A short run of isoleucines beside a phenylalanine, closely surrounded by aspartates and a glutamate, set two demands on any protein meant to bind here. The greasy side chains had to be covered by greasy partners, while the acids around them called for positive charge or hydrogen bonding and penalized further negative charge. The target was a response regulator from Microvirga, a member of a family of signalling proteins typically switched by phosphorylation of an aspartate. The binder was an 87-residue helical miniprotein. Structures and the direction of every binding change alike were computed, and no measurement has confirmed them.

Target sequence: MSDPSRPYDLRTVLVAEDDAIIGFDITDALEAAGYAILGPAGSCSDAFAWLENSPPDIAILDAMLQDGPCTELARELQNRAIPFIIYSGRSHKEFAAEFECTKWLEKPSAHEDLITALDQLLARHRDAAPAFPLSTVAAIR
Starting binder sequence: SEYLEERIEELLDYPGDEDYREEHIRILERIVGNPDLIRRLLRRLEEWLRRYRRRRRRRRRNSRRRERFERFIRALIRLLRRLLRRR

Structure prediction before any mutation:
């Protein structure tokens, strides 16, 4: 049973997104929610470099990056048991069904929906569940 | 202001990925109303531009897509700086 007073310490998110404006929007919202950001990585190769140097707790992947689809990156995350969200247009919905322990989220989504999806997916993969996600996230700033 | 929204739409007429045009407009309209967001985006874009220029010189080759994207980023930086001065 998780201790409800346990603080949310540094939780790292790898963001793989090749659009500088969308990548800023995502990282700004996640940092405000208390996440530490790796990236944004605009290519699969850059994302792999982040994985080798500083493995994240969770990832958000666009389905298409500068050097192609994120298929190999998603497989590597799955092999490392790192949970991830596929965040892309609706034409890529069935892409996420190929991978276990992942979630599909359609662009555009509200920042709260992204944060909720990350929190839920982390809770399923770790023994640390948030006790007060909305107020704790706001207070961490 | 409404005239700033028209300027944003003109900026986003650069040839790029039209699939994200509506998302870009939504994001930029939110950012231009918040000076703290403008400052944070400016820092990210200025850092990106510095890295891009360094890499371009070493490669000695550029693509038309990368040149168009650089021009877009430079124009966006100018717009964001003007917005900070008028506030």

In the starting model, helix 2 of the binder lay over target residues I21 and I22, with I27 and L28 among its contacts. Helix 3 reached target F24 through L41, and helix 4 added F72 and L76 against I21. Binder arginines R30, R40 and R44 paired with target acids D25, D28 and E31 respectively.

The first variant carried L28E. L28, on helix 2, packed against target I21. With this mutation in place, binding of the binder to the target was expected to decrease sharply relative to the starting design, which remained the incumbent. No reliable placement of E28 on the target emerged, so its contacts could not be read. The likely reason is that a polar, charged side chain was a poor substitute for leucine beside an isoleucine.

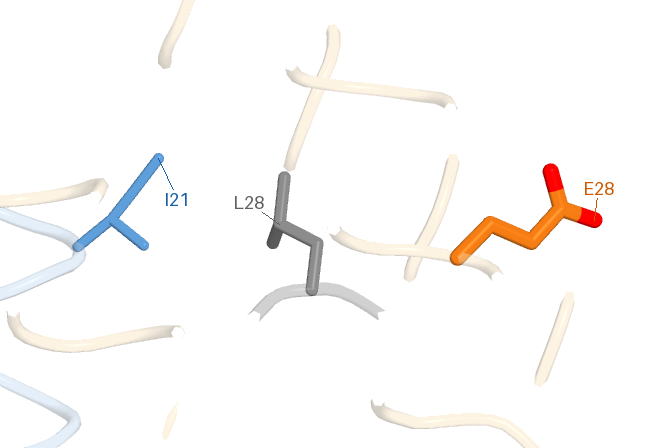
Close-up of L28E laid onto the earlier design's pose, with the old side chain in gray, the new one in orange and target residue I21 in blue. Each close-up shows one of several predicted models, with close polar atoms joined by dashes; the description keeps to bonds found in a majority of the models.

The next variant, R44T, changed helix 3. R44 lay along target F24, hydrogen-bonded to T27 and formed a salt bridge with E31. Predicted affinity of the binder for the target following R44T, with the incumbent as reference, increased, and the variant became the new incumbent. T44 touched target P40 instead. Elsewhere, binder R40 gained a salt bridge with E31, and binder R55 gained one with D46. These new ionic contacts may have compensated for the lost arginine, although the contacts alone do not prove it.

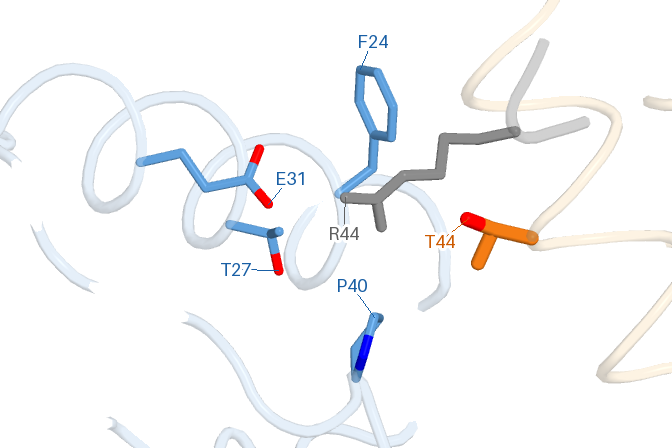
Close-up of R44T with target residues F24, T27, E31 and P40.

L41K was then made on the R44T background. L41, on helix 3, packed against target F24. What this variant did to predicted binding, relative to the incumbent, was reduce it severely, and the incumbent stayed in place. The model gave no dependable position for K41. Lysine could in principle have been drawn to the nearby acids, but its charge probably made it a poor replacement for a hydrophobic side chain facing phenylalanine.

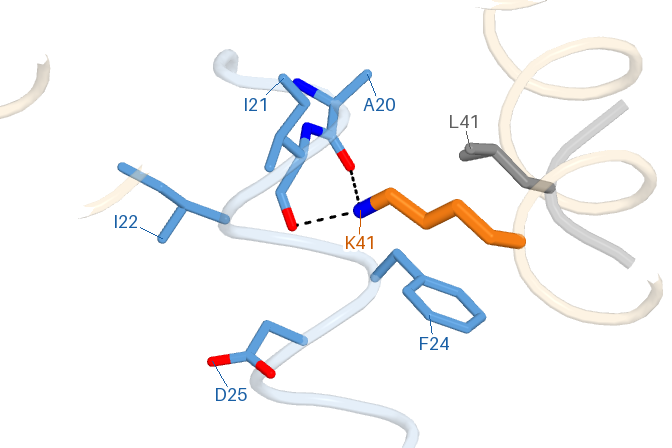
Close-up of L41K with target residues A20, I21, I22, F24 and D25.

L45F tested a larger, aromatic side chain one helical turn further along helix 3. L45 made only marginal contact with target A20. Relative to the incumbent, predicted binding with L45F persisted essentially unchanged, and the mutation was not carried forward. F45 packed against both A20 and I21, while binder L76 on helix 4 lost its contact with I21. The gain at one position was plausibly offset by the loss at the other.

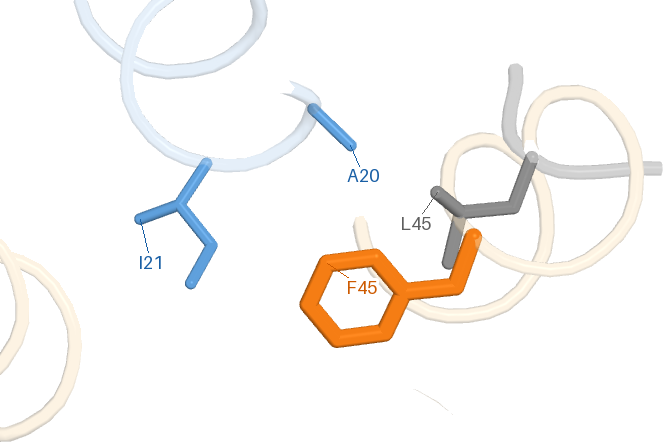
Close-up of L45F with target residues A20 and I21.

R55H addressed the far end of helix 3, where R55 formed a salt bridge with target D46 and a hydrogen bond to Q66. The variant was computed to be about neutral for binding, and the incumbent was kept. H55 retained only a slight contact with Q66, and the salt bridge was gone. The arginine's two polar contacts therefore seem to have contributed little to the prediction, perhaps because they lay away from the hydrophobic center.

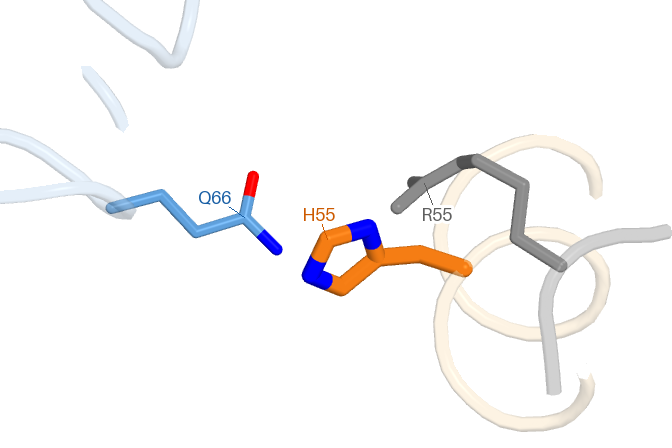
Close-up of R55H, with the old binder laid onto the new pose, and target residue Q66.

L28N returned to helix 2, where the incumbent's L28 still packed against target I21. Asparagine is polar but uncharged, which separated polarity from the negative charge of L28E. Where L28N was made, this binder's predicted affinity slipped a long way, and the incumbent was unchanged. As with glutamate, the model found no trustworthy placement for the new residue. Since a neutral polar group fared as badly as an acid, loss of hydrophobic character was probably enough to do the damage.

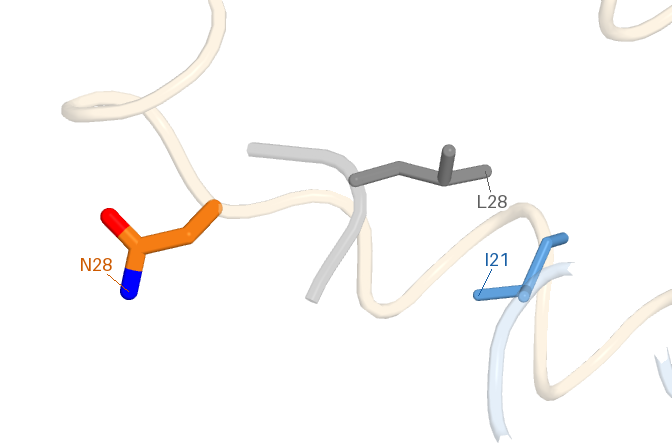
Close-up of L28N laid onto the earlier design's pose, with target residue I21.

L28Y placed a bulky aromatic residue at the same position, again in exchange for a leucine touching I21. Binding of this variant to the target was expected to decrease relative to the incumbent, which was retained. Y28 kept the contact with I21, but binder I31 lost its packing on F24 and binder F72 lost its packing on I21. The larger ring possibly displaced these neighbors, so that one contact was preserved at the expense of two.

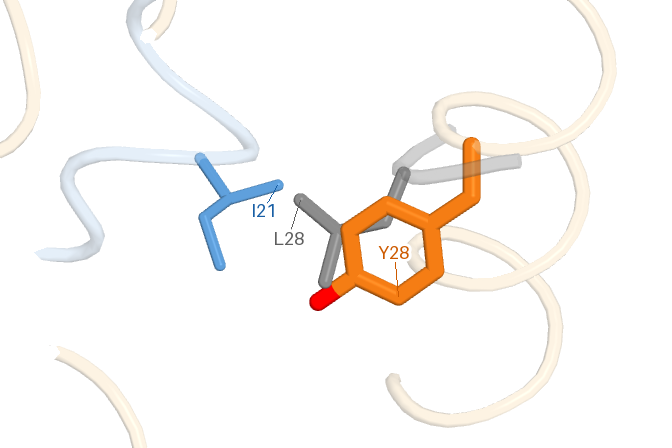
Close-up of L28Y with target residue I21.

L45H replaced the leucine that sat lightly against target A20 on helix 3. Predicted affinity of the binder following L45H, with the incumbent as reference, decreased sharply, and the mutation was dropped. H45 actually packed against A20 more firmly than leucine had, so the contacts do not account for the fall. A possible explanation is histidine's polarity, since phenylalanine, also a ring, was tolerated at this position.

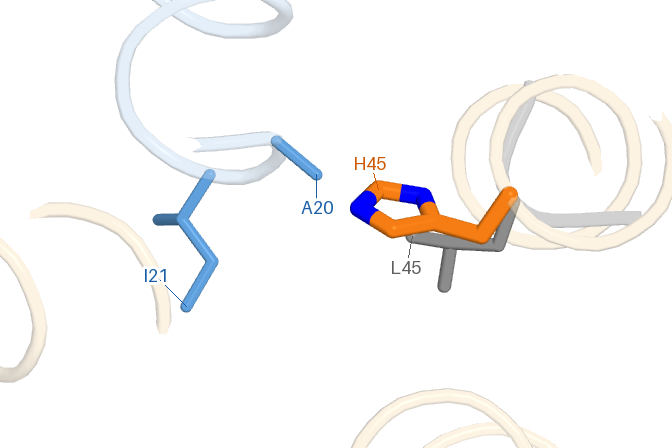
Close-up of L45H with target residues A20 and I21.

Y20N altered the start of helix 2. In the incumbent, the side chain of Y20 hydrogen-bonded to the backbone of target G89, and the residue packed against K107. What Y20N did to predicted binding, relative to the incumbent, was improve it, and the variant became the new incumbent. N20 hydrogen-bonded to target D19 and packed on I22, giving up both tyrosine contacts. A small, neutral polar side chain probably suited this spot, where an aspartate lies beside an isoleucine.

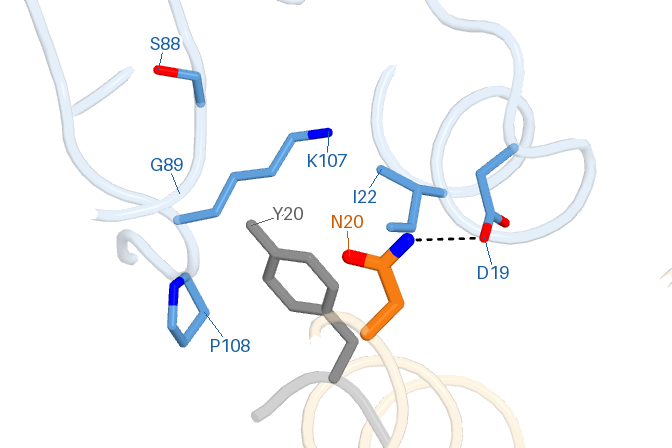
Close-up of Y20N with target residues D19, I22, S88, G89, K107 and P108.

W48F exchanged one aromatic residue for a smaller one on helix 3, where W48 packed against target A20. Relative to the incumbent, predicted binding deteriorated, and W48 was kept. F48 still packed on A20, but the salt bridge between binder R30 and target D28 disappeared. The smaller ring may have covered less surface; whether that or the missing salt bridge mattered more cannot be separated.

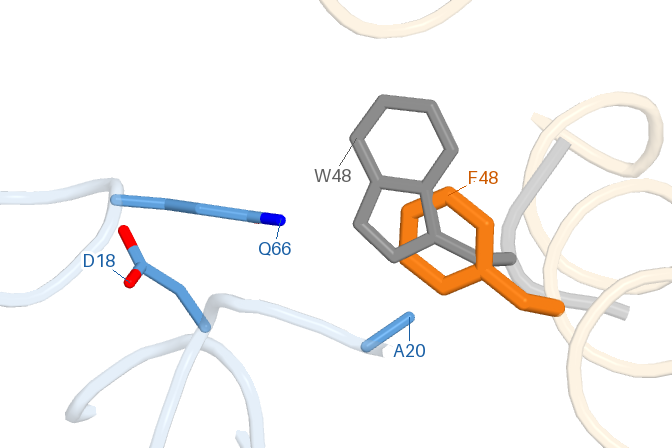
Close-up of W48F with target residues D18, A20 and Q66.

H24R changed the middle of helix 2. H24 hydrogen-bonded to target D19 and packed against D19, I21 and I22. The modelled verdict on H24R was strongly destabilizing for binding, and the incumbent stood. R24 kept all three packing contacts and formed a salt bridge with D19. Binder L28 also gained contact with I21, and W48 with P40 and G42, whereas T44 lost F24 and R55 lost its hydrogen bond to Q66. The contacts do not explain so large a drop. On charge alone, arginine beside an aspartate would have looked favorable.

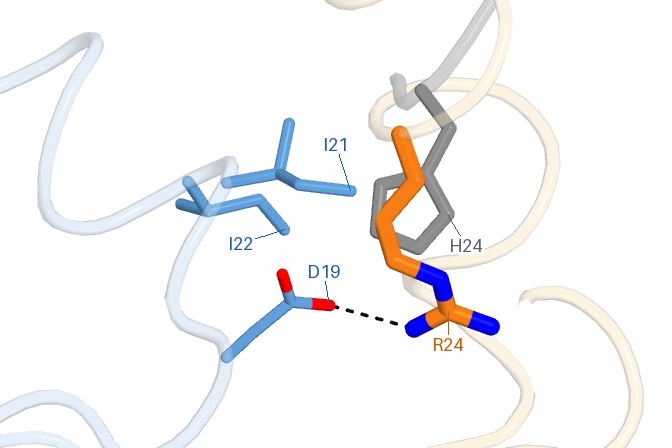
Close-up of H24R with target residues D19, I21 and I22.

R66E reversed a charge on helix 4. The side chain of binder R66 hydrogen-bonded to the backbone of target Q66. Where R66E was made, this binder's predicted affinity was preserved, near enough, and the incumbent did not change. E66 made no lasting contact with the target. The lost hydrogen bond was probably worth little in the prediction.

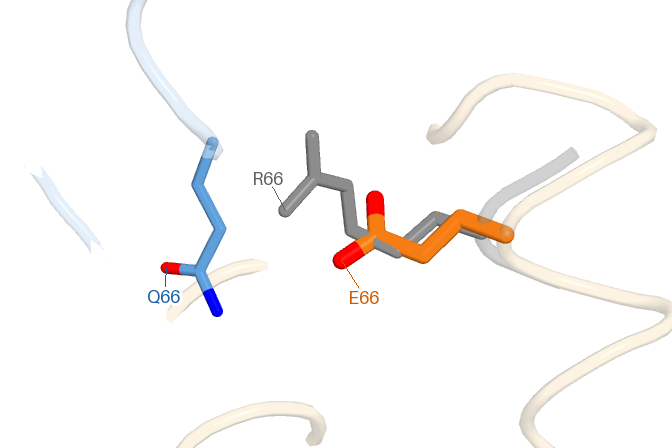
Close-up of R66E with target residue Q66.

R55I revisited the far end of helix 3, where R55 now hydrogen-bonded to target Q66 without the earlier salt bridge to D46. Binding of the R55I variant was expected to decrease relative to the incumbent, which was retained. I55 held no stable contact with the target, although binder I73 gained packing on I21. Histidine had been tolerated here, so the position seems to accept a change of polar group more readily than a hydrophobic one.

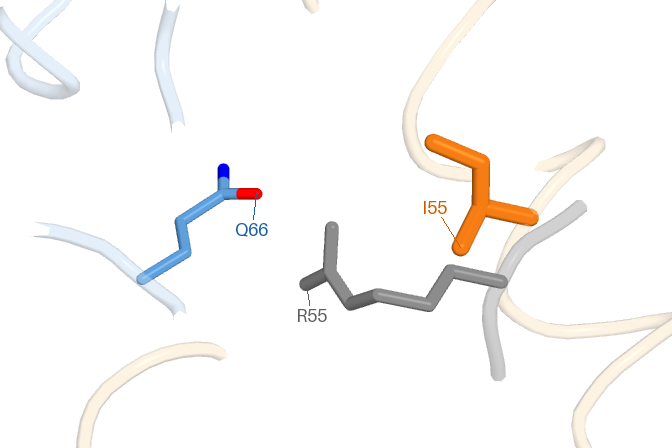
Close-up of R55I with target residue Q66.

I27E was made in the center of helix 2, where I27 packed against target I21, I22 and D25. Predicted affinity following I27E, with the incumbent as reference, fell drastically, and the mutation was discarded. The model could not place E27 with any assurance. Glutamate would have brought negative charge to two isoleucines and an aspartate, a likely mismatch on both counts.

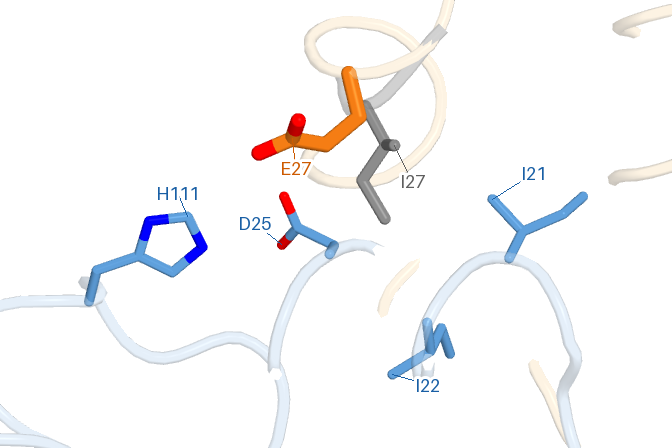
Close-up of I27E laid onto the earlier design's pose, with target residues I21, I22, D25 and H111.

E23T removed an acid from helix 2. E23 packed against target I22 and P108, and its negative charge lay close to that of D25. What E23T did to predicted binding, relative to the incumbent, was improve it, and it was carried forward as the new incumbent. T23 kept both packing contacts. Binder D19 gained a hydrogen bond to target S91, and binder E22 and R26 gained packing on P108, while binder R40 lost its salt bridge with E31. Relief of the repulsion near D25 is a plausible cause.

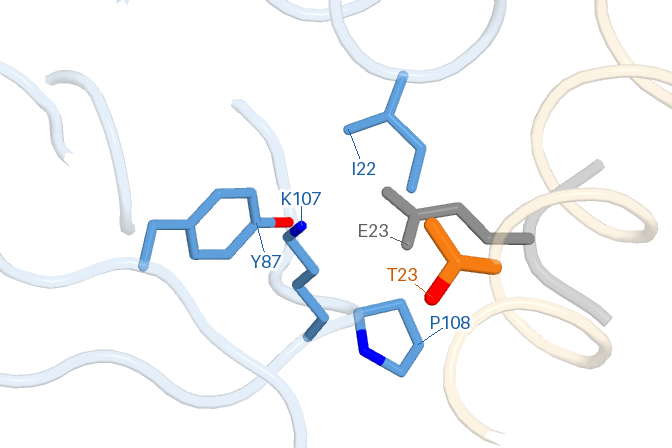
Close-up of E23T with target residues I22, Y87, K107 and P108.

L41K was then repeated on this newer background, where L41 still packed against target F24. Relative to the incumbent, predicted binding deteriorated severely, and leucine was retained. Once more K41 could not be placed reliably. The same result on two backgrounds strengthens the inference that a hydrophobic side chain is needed opposite F24.

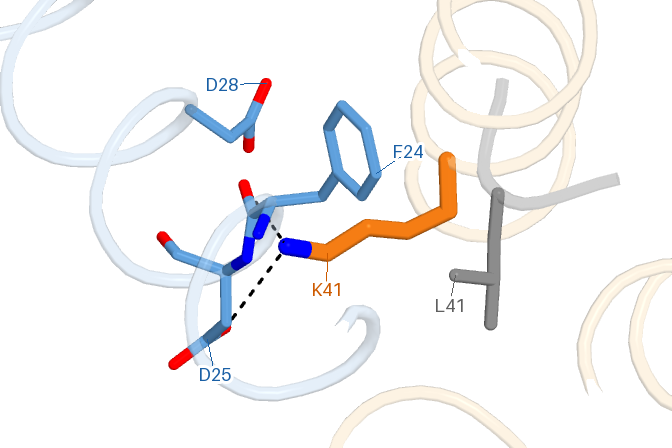
Close-up of L41K on the newer background, with target residues F24, D25 and D28.

The best design overall was therefore the E23T variant, which combined R44T, Y20N and E23T and was predicted to bind far better than the starting design.

Final binder sequence: SEYLEERIEELLDYPGDEDNRETHIRILERIVGNPDLIRRLLRTLEEWLRRYRRRRRRRRRNSRRRERFERFIRALIRLLRRLLRRR

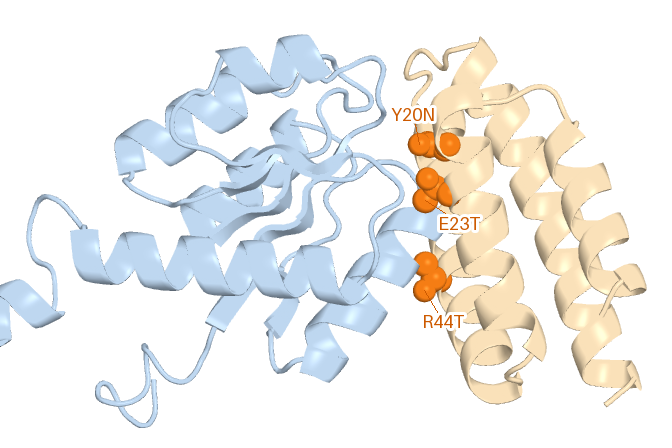
The whole final complex, with the target in pale blue, the binder in pale orange and the side chains that differ from the start as orange spheres.

The predictions favor a binder that presents a continuous hydrophobic face to this target. In the final model, I27 covered I21 and I22, I31 and L41 covered F24, and F72, I73 and L76 met I21. Polar replacements at positions 27, 28 and 41 were all predicted to be severely harmful. Position 28 favored leucine over tyrosine as well, even though its direct contact was not evident in the final model. Position 45 accepted leucine or phenylalanine but not histidine, and position 48 favored tryptophan over phenylalanine.

Around that face, the target's acids favor basic or neutral polar partners. Binder R30, R40 and R65 paired with target D25, D28 and D18, although none of these arginines was itself tested. Asparagine at position 20 and threonine at positions 23 and 44 were each predicted to help; the cause is clearest at 23, where an acid had faced D25. More positive charge is not always better, however, since H24 outperformed arginine beside D19 for reasons the contacts leave open. At the edge, position 55 tolerated histidine but not isoleucine, and position 66 tolerated either charge. The changes to avoid are polar groups within the hydrophobic face, new acids beside D25, and oversized side chains that may disturb their neighbors.